# Fitting a nanobody to the helices of an HPr domain

How do you grip a greasy surface that has polar groups scattered through it? On the target, an HPr domain-containing protein from Coriobacteriia, helices display valine, leucine and methionine alongside glutamine, serine and glutamate. A binder has to cover the hydrocarbon without leaving polar groups cut off from water and unpaired.

Target sequence: MVELPCEITDPLGLHVQLAVLLASEAARWRSRVTLEHAGRTVDAKQTLELMMLGVRTGQHVVVRVEGADEATASVAIEKLLKTF

Starting nanobody: EVQLVESGGGVVQPGGSLRLSCAASGFTFKNFIMYWYRQAAGIERELIAAIDHDDSTAYVDSVKGRFTISRDNSENTMYLQMNSLRAEDTGLYYCARLNIYPIGGRILVLEIWGQGTLVTVSS

In silico complex, binder last:
Amino acid sequence: MVELPCEITDPLGLHVQLAVLLASEAARWRSRVTLEHAGRTVDAKQTLELMMLGVRTGQHVVVRVEGADEATASVAIEKLLKTF
Amino acid sequence: EVQLVESGGGVVQPGGSLRLSCAASGFTFKNFIMYWYRQAAGIERELIAAIDHDDSTAYVDSVKGRFTISRDNSENTMYLQMNSLRAEDTGLYYCARLNIYPIGGRILVLEIWGQGTLVTVSS
């Protein structure tokens, strides 16, 4: 399992467009991908669940990647998260 | 041209109900994620409900059990049934559509929303 802590720096937080980008990237991989914020964990492949979290700018999340392809999946997901 | 037009807003007492409509033109409705924002004065828009192409739905906690999102693809219309309304539900309600376009191995994500319909909950 790979843990990817991330601070959301986009002025609009984890808004709809970023949620779609993350869900689309996560869906490319076989690993289970989850996002945790403030004790709540959602499946990062579920676009609607990501959209509804309401993560604001300056808040922290932890993305977790677990599966047979977790090493390569986590590299790609971390690269995307660094743009958030 | 793609347009979204909200209607059904008005003044209602606390505990009352309203049904908002979002009429769409210029596209086939059933293949998009559709959703509602609301915006109170001086506050950023809040995403409150969404419905996906397979009719799966999601809601923020503040409206769960009170609001129901639905759509009628034959009429190209999305609805928000709002029950047990509270003063904090007062605001401008927008419907929105999410477009996802594949471009050369990347994706482009675009939002389209309407002008809004005003909901006022007051005694």

All structures here are computer models, and every binding outcome is predicted from them rather than measured. Residues are numbered sequentially along each chain, not by an antibody scheme.

## F to S at position 29, N to I at 31, A to R at 58

Is this variant an improvement over the starting design? Yes, a predicted improvement, and all three mutations are carried forward.

In the binder's CDR2 loop, A58 rests against target L48 and M52. R58 keeps both contacts and adds a salt bridge to target E49. Binder I33 gains target L48, and target V20 trades binder V109 for I107, while V109 loses its backbone hydrogen bond to target Q17. Positions 29 and 31 in CDR1 make no lasting contact, so the salt bridge is the likeliest cause, though it is not tested alone.

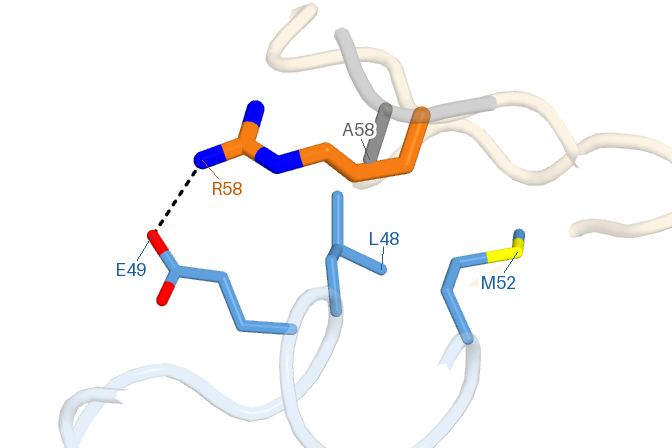
A to R at position 58 beside target L48, E49 and M52, with the old side chain gray, the new one orange and target residues blue. Only one of the repeated predictions is pictured each time, with dashes for its possible hydrogen bonds; the discussion ignores those that don't recur across predictions.

## R to W at position 58

Does tryptophan improve complementarity at the interface? No, predicted binding worsens sharply.

The variant finds no reliable placement on the target. Tryptophan cannot replace arginine's charge pairing with target E49, and its rigid ring may fit poorly against L48 and M52.

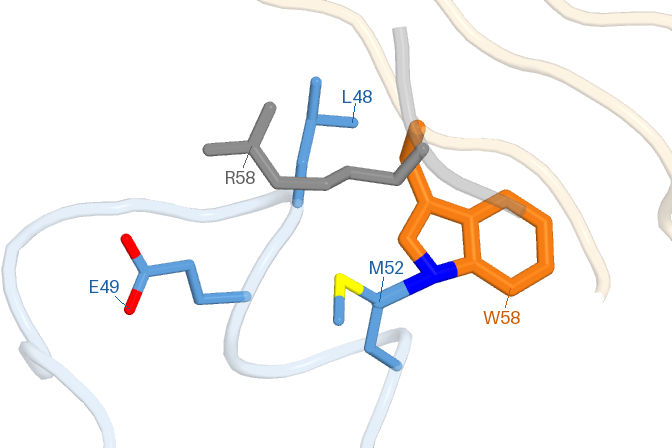
R to W at position 58, with target L48, E49 and M52.

## A to V at position 50, D to P at 52, I to P at 107

Would ordering this variant give me a better binder? No, it is expected to be worse.

In CDR2, V50 presses against target L48, M51 and M52, and P52 against L48, where their predecessors only grazed. In CDR3, P107 exchanges target V20 for S24. Other contacts form too, but binder I33 loses target T47 and L48, so the new packing may displace something more useful.

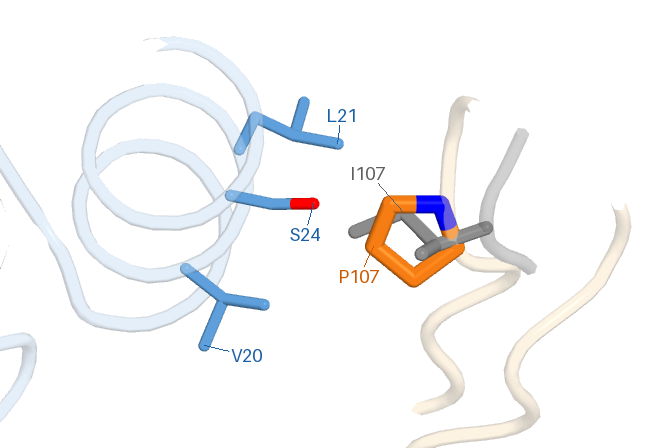
I to P at position 107, with target V20, L21 and S24.

## D to S at position 52, I to T at 107, E to A at 111

So if I introduce these three, does binding go down? Yes, predicted binding drops.

Binder I107 lies against target V20 and L21, which the smaller, more polar threonine only skims. Positions 52 and 111 remain marginal contacts. Lost hydrophobic cover may contribute, even though binder V109 regains target V20.

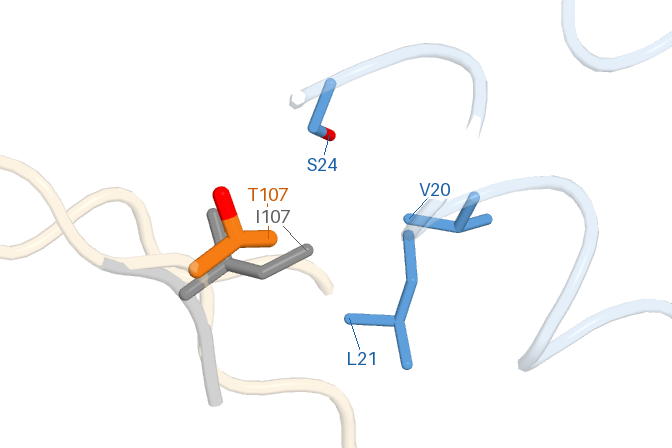
I to T at position 107, with target V20, L21 and S24.

## I to L at position 33, D to Y at 52, I to L at 107

Is this variant an improvement over the best design so far? No, it is a large step backward in predicted binding.

No convincing complex forms. Binder I33 had fitted against target T47, L48 and M51, and I107 against target V20 and L21. Leucine branches differently and tyrosine adds bulk near target L48, so any of the three could spoil the fit.

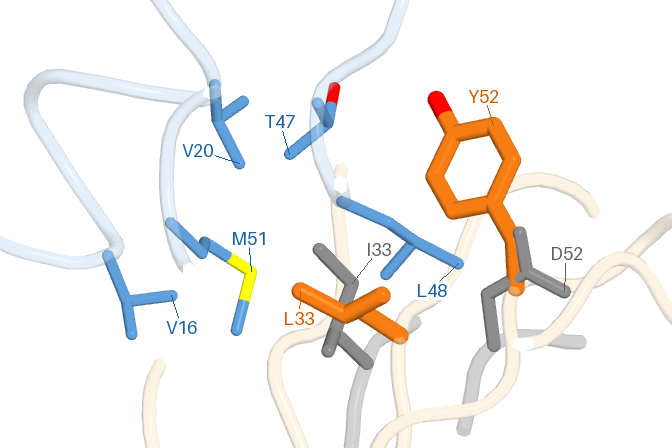
I to L at position 33 and D to Y at 52, with target V16, V20, T47, L48 and M51.

## I to L at position 33, A to Q at 50, R to M at 58

Do these mutations improve complementarity? No, computed binding is much worse.

The binder's placement becomes uncertain. Methionine cannot form the salt bridge to target E49, and glutamine brings a larger, polar group toward target L48, M51 and M52. Neither effect can be separated from the change at 33.

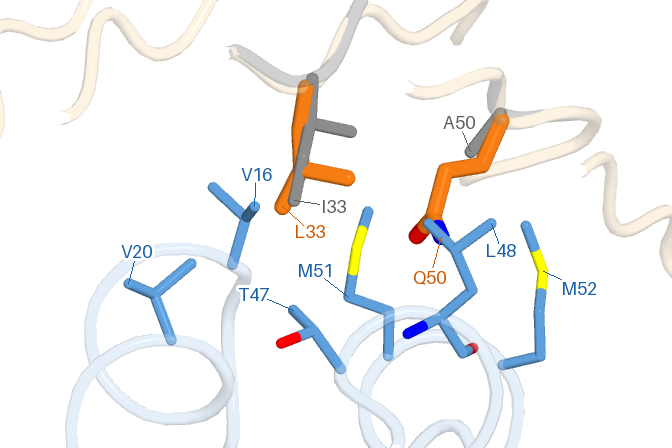
I to L at position 33 and A to Q at 50, laid onto the earlier pose, with target T47, L48, M51 and M52.

## Y to M at position 59

Would ordering this mutation give me a better binder? No, the prediction is an equivalent one, so Y59 stays.

Both side chains only brush target M52, which probably leaves little to gain or lose.

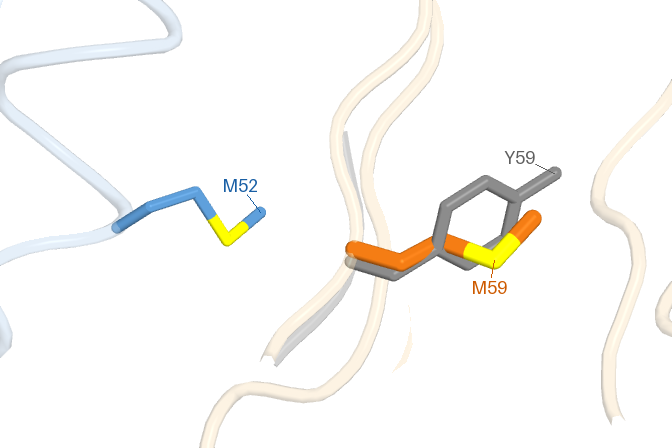
Y to M at position 59, with target M52.

## D to V at position 52

So if I introduce valine here, does binding go down? Yes, it is predicted to drop.

Binder V52 sits more firmly on target L48 than aspartate does, but binder I33 loses its hold on that leucine. The same exchange accompanies P52, suggesting that the two positions compete for it.

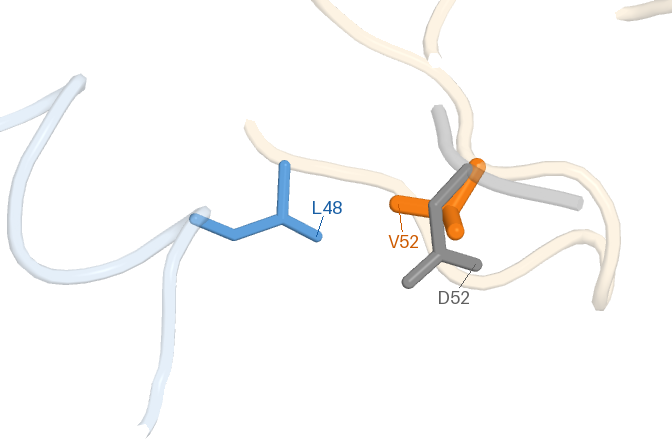
D to V at position 52, with target L48.

## Y to I at position 59, V to H at 109, E to Q at 111

Is this variant an improvement? No, it is a major predicted setback.

Binder I59 stays peripheral, H109 keeps the contact with target Q17, and Q111 gains a hydrogen bond to it. However, binder I107 comes away from target V20 and L21. The new bond apparently cannot repay that lost packing.

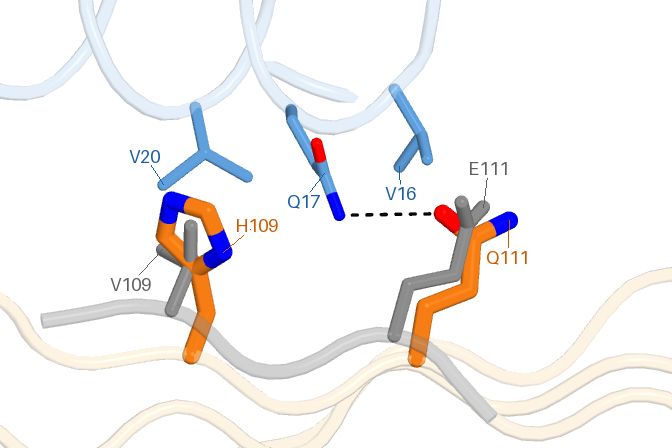
V to H at position 109 and E to Q at 111, with target V16, Q17 and V20.

## Y to F at position 35, D to T at 52, E to S at 111

Does this set improve the fit? No, modelled binding deteriorates greatly.

No dependable pose emerges. In CDR1, Y35 had contacted target V16 and M51, and phenylalanine removes only its hydroxyl. The other mutations remove charges from light contacts. The contacts do not explain so large a loss.

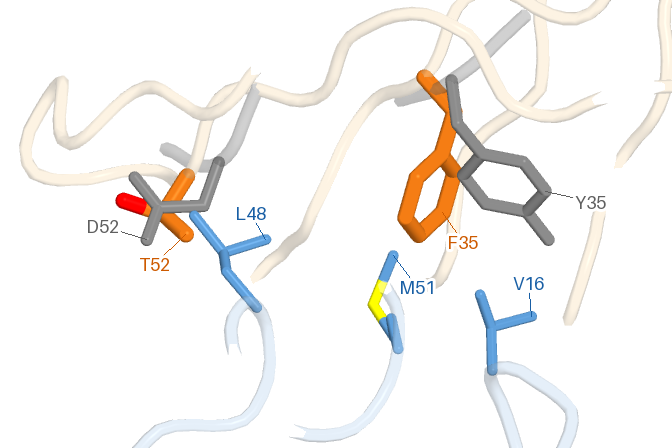
Y to F at position 35 and D to T at 52, with target V16, L48 and M51.

## T to I at position 57

Would ordering this variant get me a better binder? No, it is predicted to be on par, and T57 stays.

Either residue just grazes target L48, so the extra hydrocarbon seems to go unused.

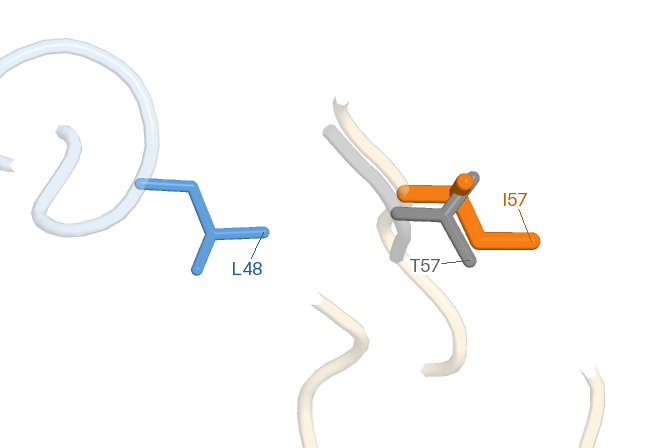
T to I at position 57, with target L48.

## V to F at position 109

So if I introduce phenylalanine, does binding go down? No, predicted binding rises substantially, and F109 is carried forward.

In CDR3, V109 leans only on target Q17, whereas F109 spans Q17, V20 and L21. Binder L98 and I107 give up contact with target V20, but one broad ring plausibly covers this helix face better. As the only mutation, it earns the credit.

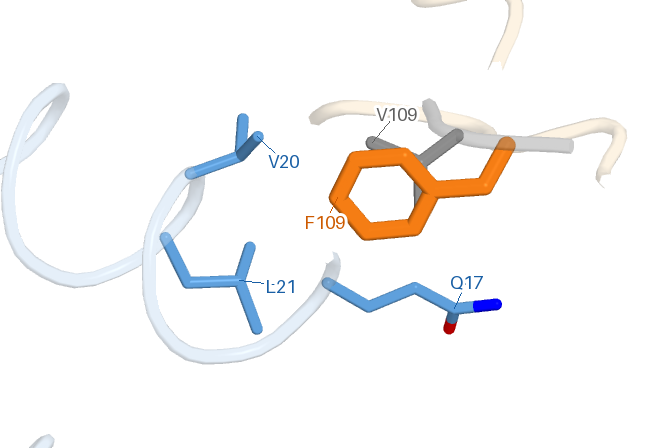
V to F at position 109, with target Q17, V20 and L21.

## D to I at position 52, R to L at 58, E to R at 111

Is this an improvement over the best design so far? No, predicted binding falls a long way.

The variant has no clear docking position. It loses the salt bridge to target E49, replaces a D52 that now rests on target L48, and reverses a charge near target Q17. Each could contribute.

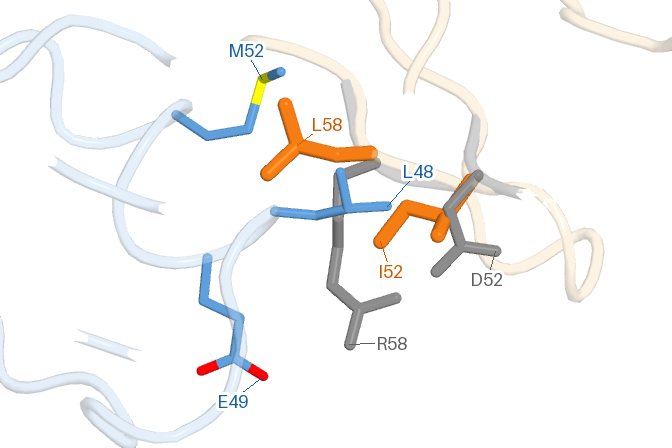
R to L at position 58 and D to I at 52, laid onto the earlier pose, with target L48, E49 and M52.

## T to Y at position 57, Y to M at 59, E to W at 111

Do these mutations improve complementarity? No, binding is expected to be far weaker.

All three original residues touch the target only lightly, yet no credible complex remains. Since M59 alone is tolerated in an earlier design, suspicion falls on the large rings at 57 and 111.

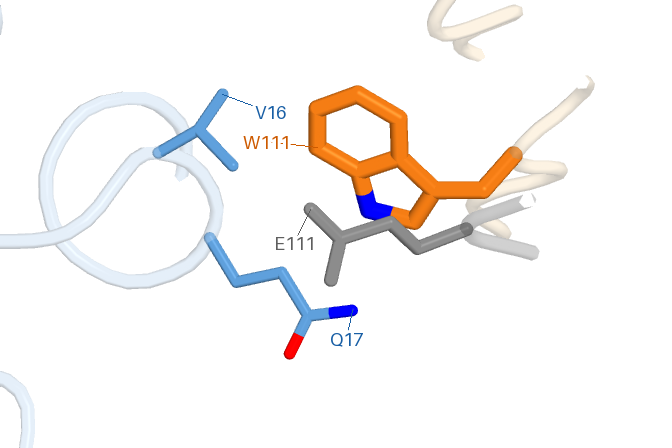
E to W at position 111, with target V16 and Q17.

## H to N at position 53, R to A at 58, L to P at 110

Would ordering this combination give me a better binder? No, a worse one by prediction.

Binder A58 still meets target L48 and M52 but loses E49, while positions 53 and 110 have no stable contact before or after. Binder F109 gains a backbone hydrogen bond to target Q17, so the missing salt bridge is the likeliest cost.

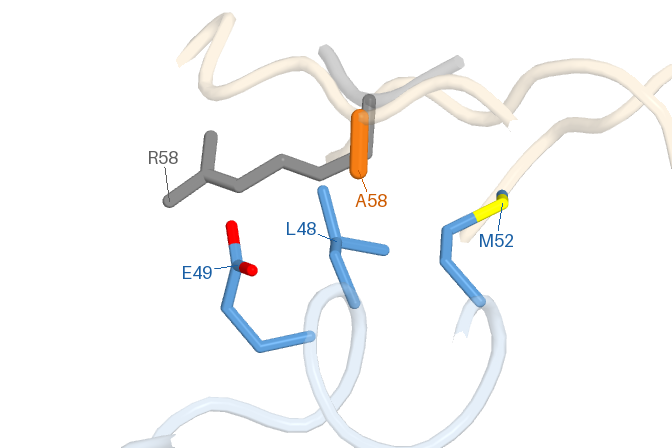
R to A at position 58, with target L48, E49 and M52.

## D to W at position 52, Y to W at 59, L to Q at 98

So if I make these changes, does binding go down? Yes, computed binding drops steeply.

The binder cannot be placed with confidence. In CDR3, L98 had covered target V16 and Q17. Polar glutamine may suit that spot poorly, and two tryptophans may crowd CDR2.

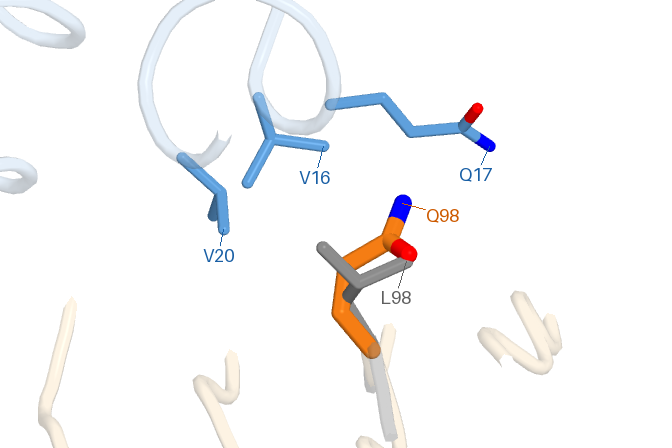
L to Q at position 98, laid onto the earlier pose, with target V16, Q17 and V20.

## R to F at position 58, Y to W at 59, I to W at 107

Is this variant an improvement? No, it is predicted to be a big step backward.

Binder F58 still lies against target L48, E49 and M52, but without a salt bridge. W59 stays marginal, and W107 loses a faint contact with target L21. Touching the same residues seems no substitute for pairing charges, though all three mutations may matter.

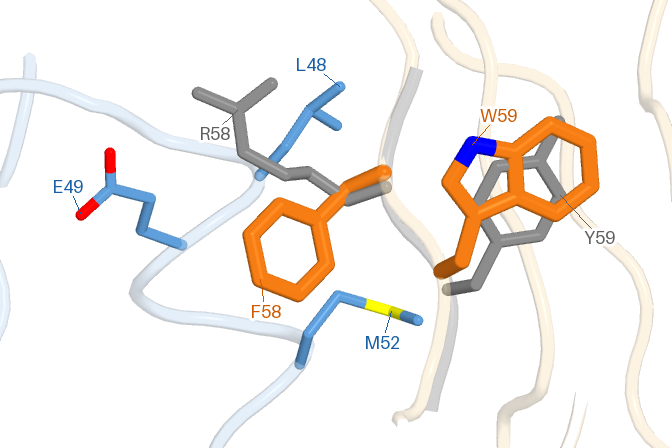
R to F at position 58 and Y to W at 59, with target L48, E49 and M52.

## N to D at position 99, P to Y at 102, G to D at 105

Do these CDR3 mutations improve complementarity? Yes, predicted binding improves, and all three are kept.

Binder P102 has no lasting contact, whereas Y102 forms a hydrogen bond to target S24. Positions 99 and 105 remain without steady partners. The new bond is the visible gain, but a change in loop shape could also help.

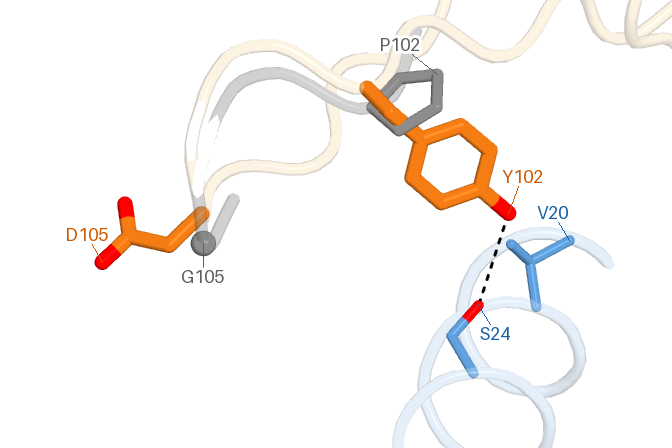
P to Y at position 102 and G to D at 105, with target V20 and S24.

## S to P at position 56, L to K at 98, I to V at 100

Would ordering this variant give me a better binder than I have now? No, it is expected to be much worse.

No trustworthy pose appears. Lysine brings charge toward target V16, valine shortens the side chain covering target V20, and proline may distort CDR2. Their separate effects are unknown.

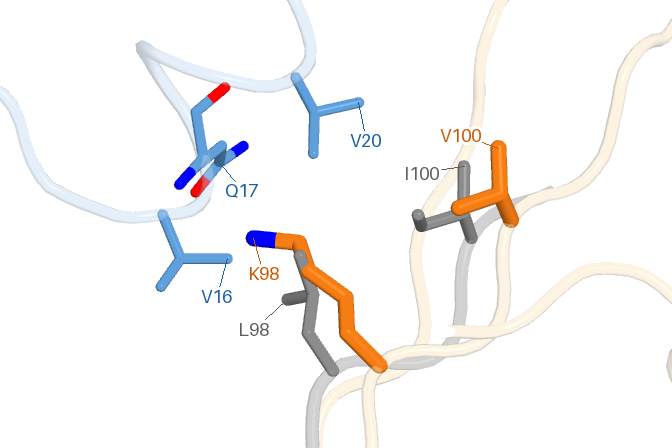
L to K at position 98 and I to V at 100, with target V16, Q17 and V20.

## The resulting design

The best design overall: EVQLVESGGGVVQPGGSLRLSCAASGFTSKIFIMYWYRQAAGIERELIAAIDHDDSTRYVDSVKGRFTISRDNSENTMYLQMNSLRAEDTGLYYCARLDIYYIGDRILFLEIWGQGTLVTVSS

It carries S29, I31, R58, D99, Y102, D105 and F109. Its interface is modelled with confidence, and its predicted binding is far better than the starting nanobody's.

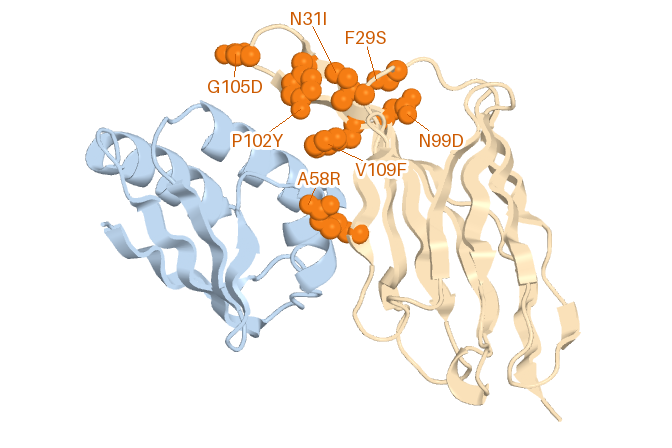
The whole final complex, with the target pale blue, the binder pale orange and side chains that differ from the start as orange spheres.

## What this target wants

The predictions favor hydrophobic cover across two helical patches, with partners for the polar groups nearby.

On the patch from target V16 to S24, they favor an aromatic ring at binder position 109, the only gain traced to a single mutation. Aliphatic L98, I100 and I107 complete the binder's cover, while Y102 and E111 hydrogen bond to target S24 and Q17, respectively.

On the patch from target T47 to M52, they favor packing by binder I33, Y35 and framework L47, plus arginine at 58, whose long chain covers hydrocarbon while its charge pairs with target E49. Every variant that replaces binder R58 or D52 fares worse, whereas I57 and M59 each make little difference alone.

The predictions argue against giving up the salt bridge, adding CDR2 contacts at the expense of I33 and, less certainly, putting polar side chains at 98 or introducing several bulky rings together. Weigh each new contact against whatever it displaces.